Student: The target is a Bacillales protein annotated as a nitrate reductase, possibly just one domain of it. Its sequence is MTNEQDLLQAVQKDPWMMDILATVRTLGLPDCWVCAGFVRSKVWDIQLGFNSRTPLADVDVIYYDPADLREETEKLLEARLRELDSTIPWSVKNQARMHTVNSLPPYNSSSDGMANFPETATALGLALTAQGELLLAAPHGISDVIGLVVRPSPRFSSDPYLQEVYTQRITKKNWQAVWPQLRIITAP

The starting design is a 63-residue minibinder: MKATLEDKKVKIELDSGEIITKPVSDFIRILNKNIAQQVYKDLIIVIKKGKVFVWPNIYRLRQ

Predicted complex (target, then binder):
Amino acid sequence: MTNEQDLLQAVQKDPWMMDILATVRTLGLPDCWVCAGFVRSKVWDIQLGFNSRTPLADVDVIYYDPADLREETEKLLEARLRELDSTIPWSVKNQARMHTVNSLPPYNSSSDGMANFPETATALGLALTAQGELLLAAPHGISDVIGLVVRPSPRFSSDPYLQEVYTQRITKKNWQAVWPQLRIITAP
Amino acid sequence: MKATLEDKKVKIELDSGEIITKPVSDFIRILNKNIAQQVYKDLIIVIKKGKVFVWPNIYRLRQ
């Protein structure tokens, strides 16, 4: 896979991913995306020529609603998704409140929230339109994820505290155990 | 509130006792397969794998 069209075509041919995107679509959430490891793991599985999906610990759903910042609303939406499919480890987060959790300035969209994920390869989201068309959000592009580069996002390379958060996260995730060809960009 | 799918119609009994009936043909099919959705009044109605789910439309209720 070499470009965005290849990525979208690969997802369109994956019934498991498409069913998840369709299920999330039914909630009618504003600025809603299935993001992070959902997209990243698919790209890495393809680039390494895997014939089966690497299991996900969670499926990250994000949306942007500044009118309702309650965590109870996120849990209600997770419960609705579990009613629709109990086999998926749903996680629902409103990006309009996530700046307080991450001690960052307020976000103005789900894409802005994604842009502040720890890695450029994680800052990716997919959605279906009302017409069933597949959309990609990639605030830092797709070059790093396609190129097997694990690199801090601009926010996480901006100061020593956030650099350390990135470093600890990469160590704990241990992605090279699954995808050995990954290049981890760290300060040794 | 309670919802059933019978004879290609969705029947919803509200807590007030009001009955809403919607033909399945009114629903927007997603991926032309096992998922369909209709936003109706203050409700989100979903059909998935022959089951019906009904919830308040959180965003509609704030308007």
């Amino acid at each position: 896979m070499t470009n965005e069209q290849d990525l979208l075509q690969a997802v369109q041919k994956d019934p498991w991913m498409m069913d998840i995107l369709a299920t999330v679509r039914t909630l009618g959430l504003p600025d809603c995306w299935v993001c992070a490891g959902f997209v990243r793991s698919k790209v890495w599985d393809i680039q390494l020529g895997f014939n089966s999906r690497t299991p996900l610990a969670d499926v990250d759903v994000i949306y942007y609603d500044p009118a309702d910042l309650r965590e109870e609303t996120e849990k209600l939406l997770e419960a609705r998704l579990r009613e629709l499919d109990s086999t998926i480890p749903w996680s629902v987060k409103n990006q309009a409140r996530m700046h307080t959790v991450n001690s960052l300035p307020p976000y103005n969209s789900s894409s802005d929230g994604m842009a502040n994920f720890p890695e450029t390869a994680t800052a990716l989201g997919l959605a279906l339109t009302a017409q069933g068309e597949l959309l990609l959000a990639a605030p830092h592009g797709i070059s790093d994820v396609i190129g097997l580069v694990v690199r801090p996002s601009p926010r996480f390379s901006s100061d020593p505290y956030l650099q350390e958060v990135y470093t600890q996260r990469i160590t704990k995730k241990n992605w090279q155990a699954v995808w050995p060809q990954l290049r981890i960009i760290t300060a040794p | 509130m309670k919802a059933t799918l019978e004879d290609k119609k969705v029947k919803i009994e509200l807590d007030s006792g009001e009955i809403i009936t919607k033909p399945v043909s009114d629903f927007i099919r997603i991926l032309n397969k096992n998922i369909a959705q209709q936003v109706y009044k203050d409700l989100i109605i979903v059909i998935k794998k022959g089951k019906v789910f009904v919830w308040p439309n959180i965003y509609r209720l704030r308007q």

Where does it sit?

Tutor: Mainly against two helical stretches of the target, around A22 and T26 and around R80 and L84, and on the loop holding L29 and P30. All structures and outcomes here are computed, not measured.

Student: I need a binder at least as good as the parent sequence, the best so far. Does I30R/K48W/W55Y clear that bar? I30 touches target A22 and R25, K48 forms a salt bridge with target D19 and hydrogen bonds with T23 and L84, and W55 lies against target R80, E83 and L84.

Tutor: No, it is predicted to fall far short. No reliable bound structure emerges, so the three substitutions cannot be judged separately.

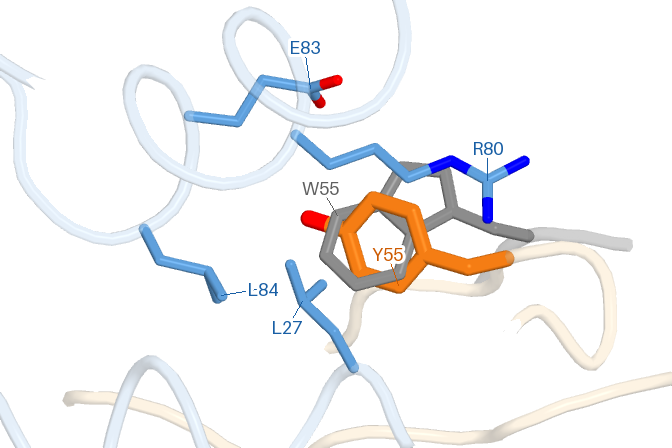
W55Y overlaid on the parent's pose near target L27, R80, E83 and L84, with the old side chain gray, the new orange and target residues blue. Dashes in these pictures mark polar contacts in a single prediction; the text follows the consensus of the predictions, so the two can differ.

Student: What would you expect from N57D/Y59F? N57 has no stable contact, and Y59 rests on target L29 and P30.

Tutor: Expect stronger binding, probably, and this becomes the parent sequence. F59 also reaches target Y63 and D65, and binder W55 gains target L27. Losing the hydroxyl may let the ring settle better, though D57, still without a steady partner, could contribute.

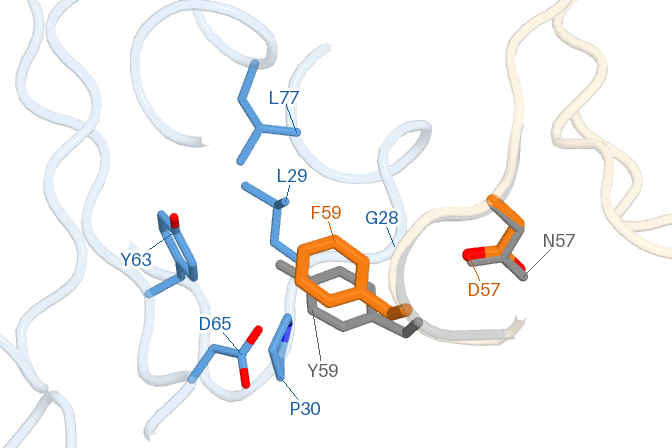
N57D/Y59F near target L29, P30, Y63 and D65.

Student: True or false: L31V/I44Y/V46K is predicted to bind less tightly than the parent sequence. L31 touches target M18, L128 and G132, I44 grazes target T26 and L27, and V46 sits on target T26 and L84.

Tutor: True, the predicted binding is far weaker, with no dependable pose. Burying a lysine charge against target L84 could be costly, but that is only one candidate cause.

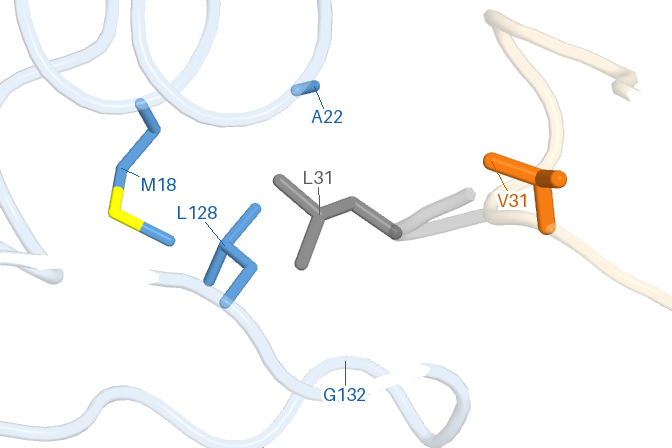
L31V overlaid on the parent's pose near target M18, L128 and G132.

Student: What is the expected affinity change for I30A? The isoleucine covers target A22, R25 and T26.

Tutor: A predicted decrease. Alanine touches only target Q131, which suggests that, in this loop, the larger side chain supplies useful packing against the helix.

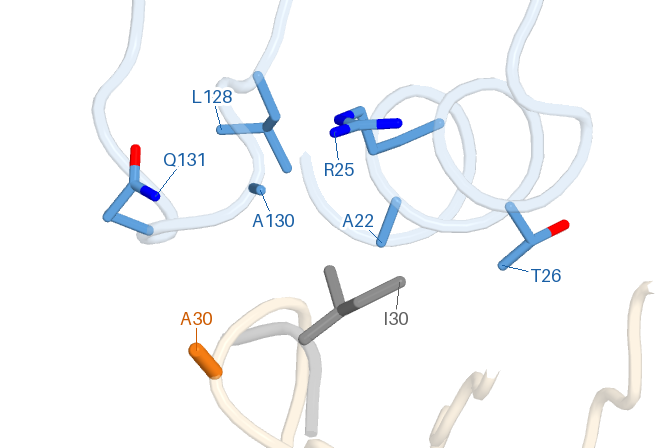
I30A near target A22, R25, T26 and Q131.

Student: Is L31V/F53V/F59Y expected to increase affinity? L31 meets target M18, L128 and G132, F53 lies on target E83 and L84, and F59 spans target L29, P30, Y63 and D65.

Tutor: No, a decrease is expected. Of those target partners, V31 keeps only M18, V53 only L84 and Y59 only P30. Thinner packing at all three positions plausibly adds up.

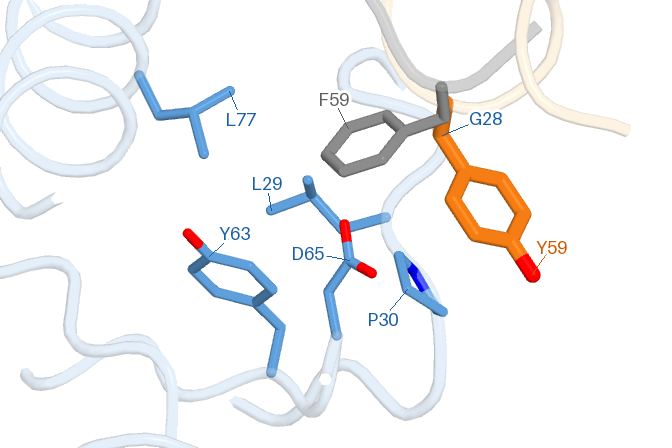
F59Y near target L29, P30, Y63 and D65.

Student: If I35H/R62I were the only difference, would predicted binding remain the same? I35 touches target A22, and R62 forms salt bridges with target D65 and D68.

Tutor: No, it is predicted to drop sharply, and no convincing complex forms. Isoleucine cannot pair with aspartates, and histidine brings polarity to a nonpolar contact. Either might be responsible.

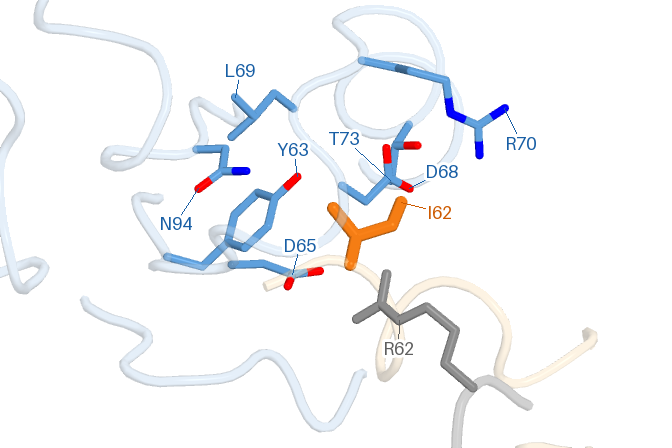
R62I overlaid on the parent's pose near target D65 and D68.

Student: Does I44L/P56Y at least equal the parent sequence? I44 brushes target T26 and L27, and the P56 backbone hydrogen bonds to target R80.

Tutor: Yes, it roughly matches it in the prediction, but is not carried forward. L44 nestles against target L27, and Y56 keeps the hydrogen bond, presumably because a backbone bond needs no particular side chain.

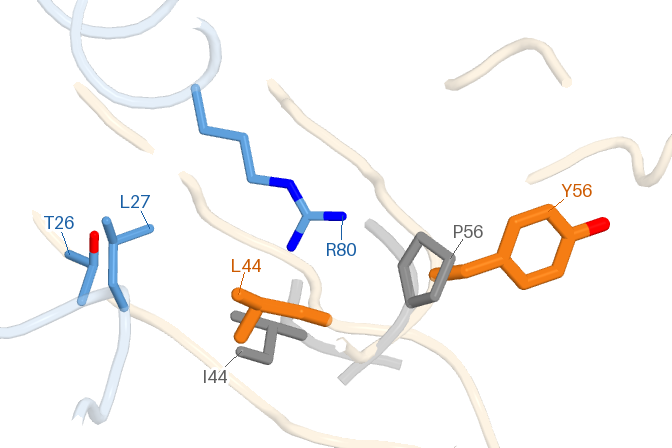
I44L/P56Y near target T26, L27 and R80.

Student: What should I expect from K48L/F59N? K48 has its polar links to target D19, T23 and L84, and F59 covers the target patch around P30 and Y63.

Tutor: Expect much weaker binding, most likely. L48 still touches target L84 but loses the salt bridge and hydrogen bonds. N59 trades the ring's packing for a hydrogen bond to the backbone of target G28. Both losses could matter.

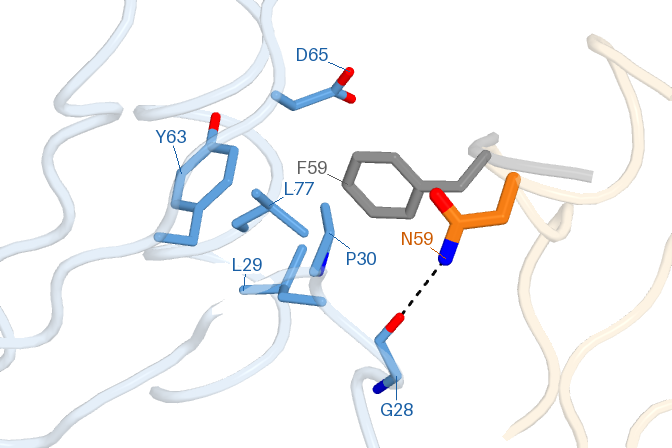
F59N near target G28, L29, P30 and Y63.

Student: True or false: F53M, replacing the ring on target E83 and L84, is predicted to bind less tightly.

Tutor: True, and the predicted loss is large. Methionine touches the same two residues, so the contacts hardly explain it, though binder I30 loses target T26. Perhaps a rigid, flat ring supports this surface better than a flexible chain.

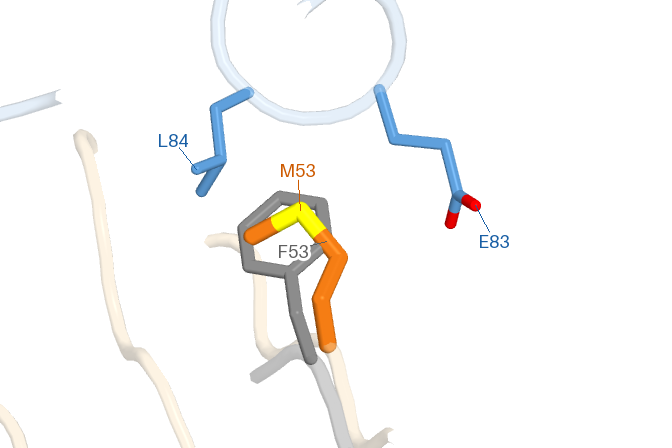
F53M beside target E83 and L84.

Student: What affinity change is expected for L31I/P56V? L31 contacts target M18, L128 and G132, while P56 bonds to target R80 through its backbone.

Tutor: A predicted decrease. I31 exchanges target G132 for A22, and V56 keeps the backbone bond. Branching close to the backbone may suit either position poorly, but the contacts show no clear cause.

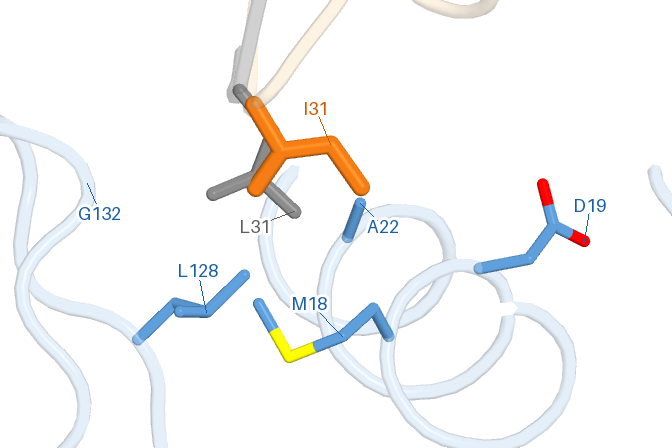
L31I near target M18, A22, L128 and G132.

Student: Is F53L/R62K expected to increase affinity? F53 rests on target E83 and L84, and R62 pairs with target D65 and D68.

Tutor: No, a large decrease is expected. L53 retains both neighbors, while K62 pairs only with target D68. Arginine's broad charged group may span two aspartates better, but losing the ring at 53 is already costly in F53M.

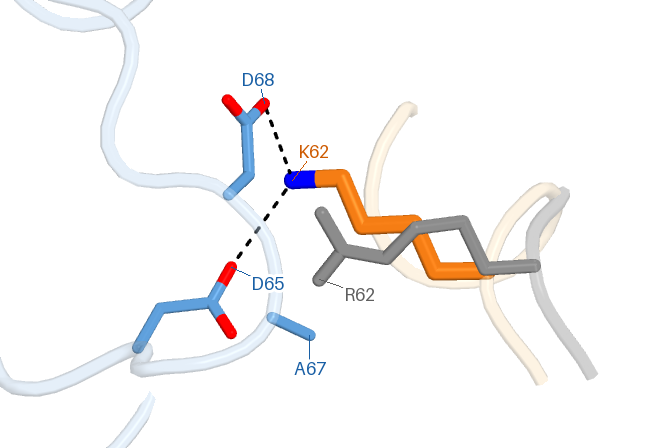
R62K near target D65, A67 and D68.

Student: With I30A/L31G/N32S, would predicted binding remain the same? I30 lies on target A22, R25 and T26, L31 on target M18, L128 and G132, and N32 has no lasting contact.

Tutor: No, it is predicted to increase, giving a new parent sequence. A30 and G31 only skim the target, but S32 and binder N34 now hydrogen bond to target D19, while binder I35 and I44 gain target T23 and L27. Since I30A alone is unfavorable, the likely explanation is that the smaller, more flexible loop rearranges as a unit.

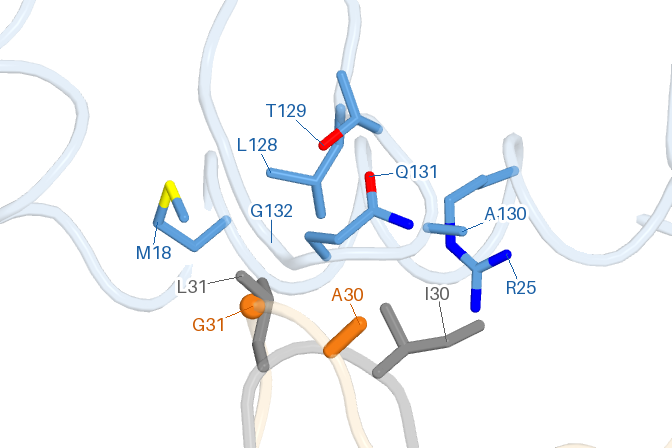
I30A/L31G near target M18, R25, L128 and G132.

Student: Is I58L/F59W at least as good as this parent sequence? I58 lightly touches target T73, L76, L77 and R80, and F59 now contacts target L29, P30 and L77.

Tutor: Yes, it is predicted to be about equal, so the parent stays. L58 remains peripheral, and W59 holds target L29 and P30 but not L77. That patch seems to accept a larger ring without rewarding it.

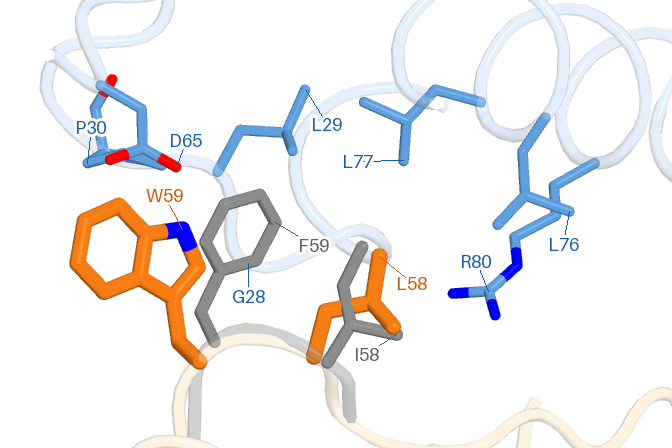
I58L/F59W near target L29, P30, L76 and L77.

Student: What would you expect from S16N/A30M/Q37N? S16 has no steady partner, A30 grazes target A22, R25 and the stretch from L128 to G132, and Q37 hydrogen bonds to target R25 and the T26 backbone.

Tutor: Weaker binding is expected. N16 still has no partner, and M30 leans on target R25 and A130. The shorter N37 keeps target T26 but loses R25. That lost bond, or renewed bulk in the loop, could be the cause.

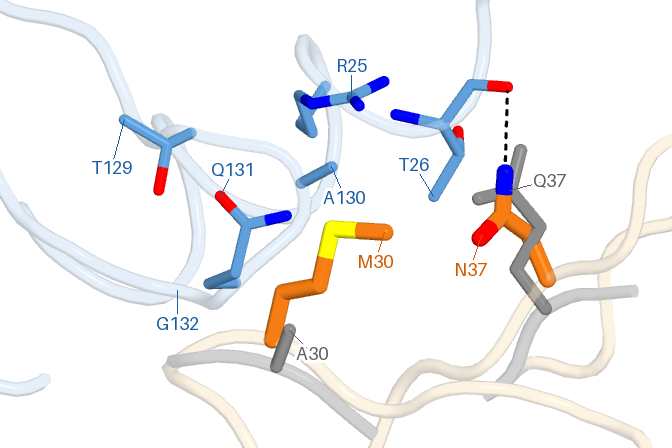
A30M/Q37N near target R25, T26 and A130.

Student: True or false: I28K is predicted to bind less tightly. I28 makes no consistent target contact.

Tutor: False, it is predicted to bind more tightly and is kept. K28 has no steady contact either, although binder F59 regains target Y63. The effect may be indirect, through loop shape or attraction to an acidic target, but the contacts don't settle it.

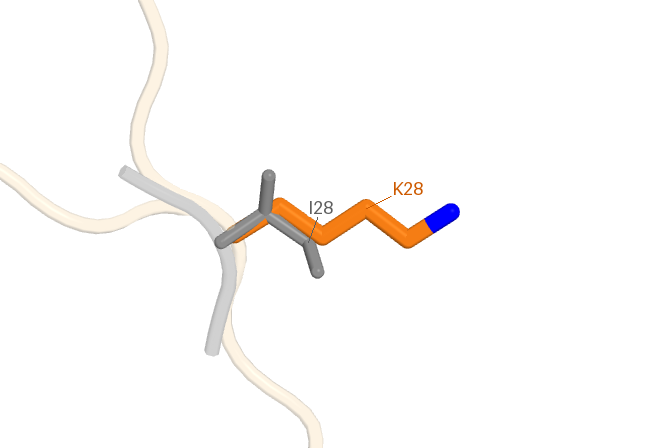
I28K, with no target residue close enough to be drawn.

Student: Which design is best overall?

Tutor: That variant, carrying I28K/I30A/L31G/N32S/N57D/Y59F. It has a confidently modelled interface and is predicted to bind far better than the start: MKATLEDKKVKIELDSGEIITKPVSDFKRAGSKNIAQQVYKDLIIVIKKGKVFVWPDIFRLRQ

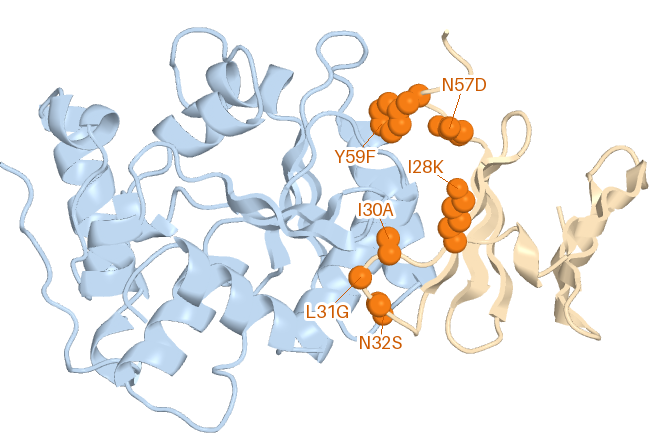
The final complex, with the target pale blue, the binder pale orange and side chains that differ from the start as orange spheres.

Student: So what does this target want from a binder?

Tutor: The predictions favor aromatic rings at binder positions 53 and 55 over target E83 and L84, with the clearest evidence for F53. They favor phenylalanine at 59 on target L29, P30 and Y63, with tryptophan apparently tolerated. Nonpolar I35, I44 and V46 cover the target helix from A22 to L27.

Around that packing, they favor binder K48 against target D19 and D85, Q37 bonding to target T26, and R62 by target D65, though these were only replaced alongside other substitutions. Binder position 56 contributes through its backbone. The loop at 30 to 32 does best as alanine, glycine and serine together, with S32 reaching target D19, and with lysine nearby at 28.

They argue against shrinking position 30 alone, replacing the ring at 53, or giving up the charged pairs at 48 and 62.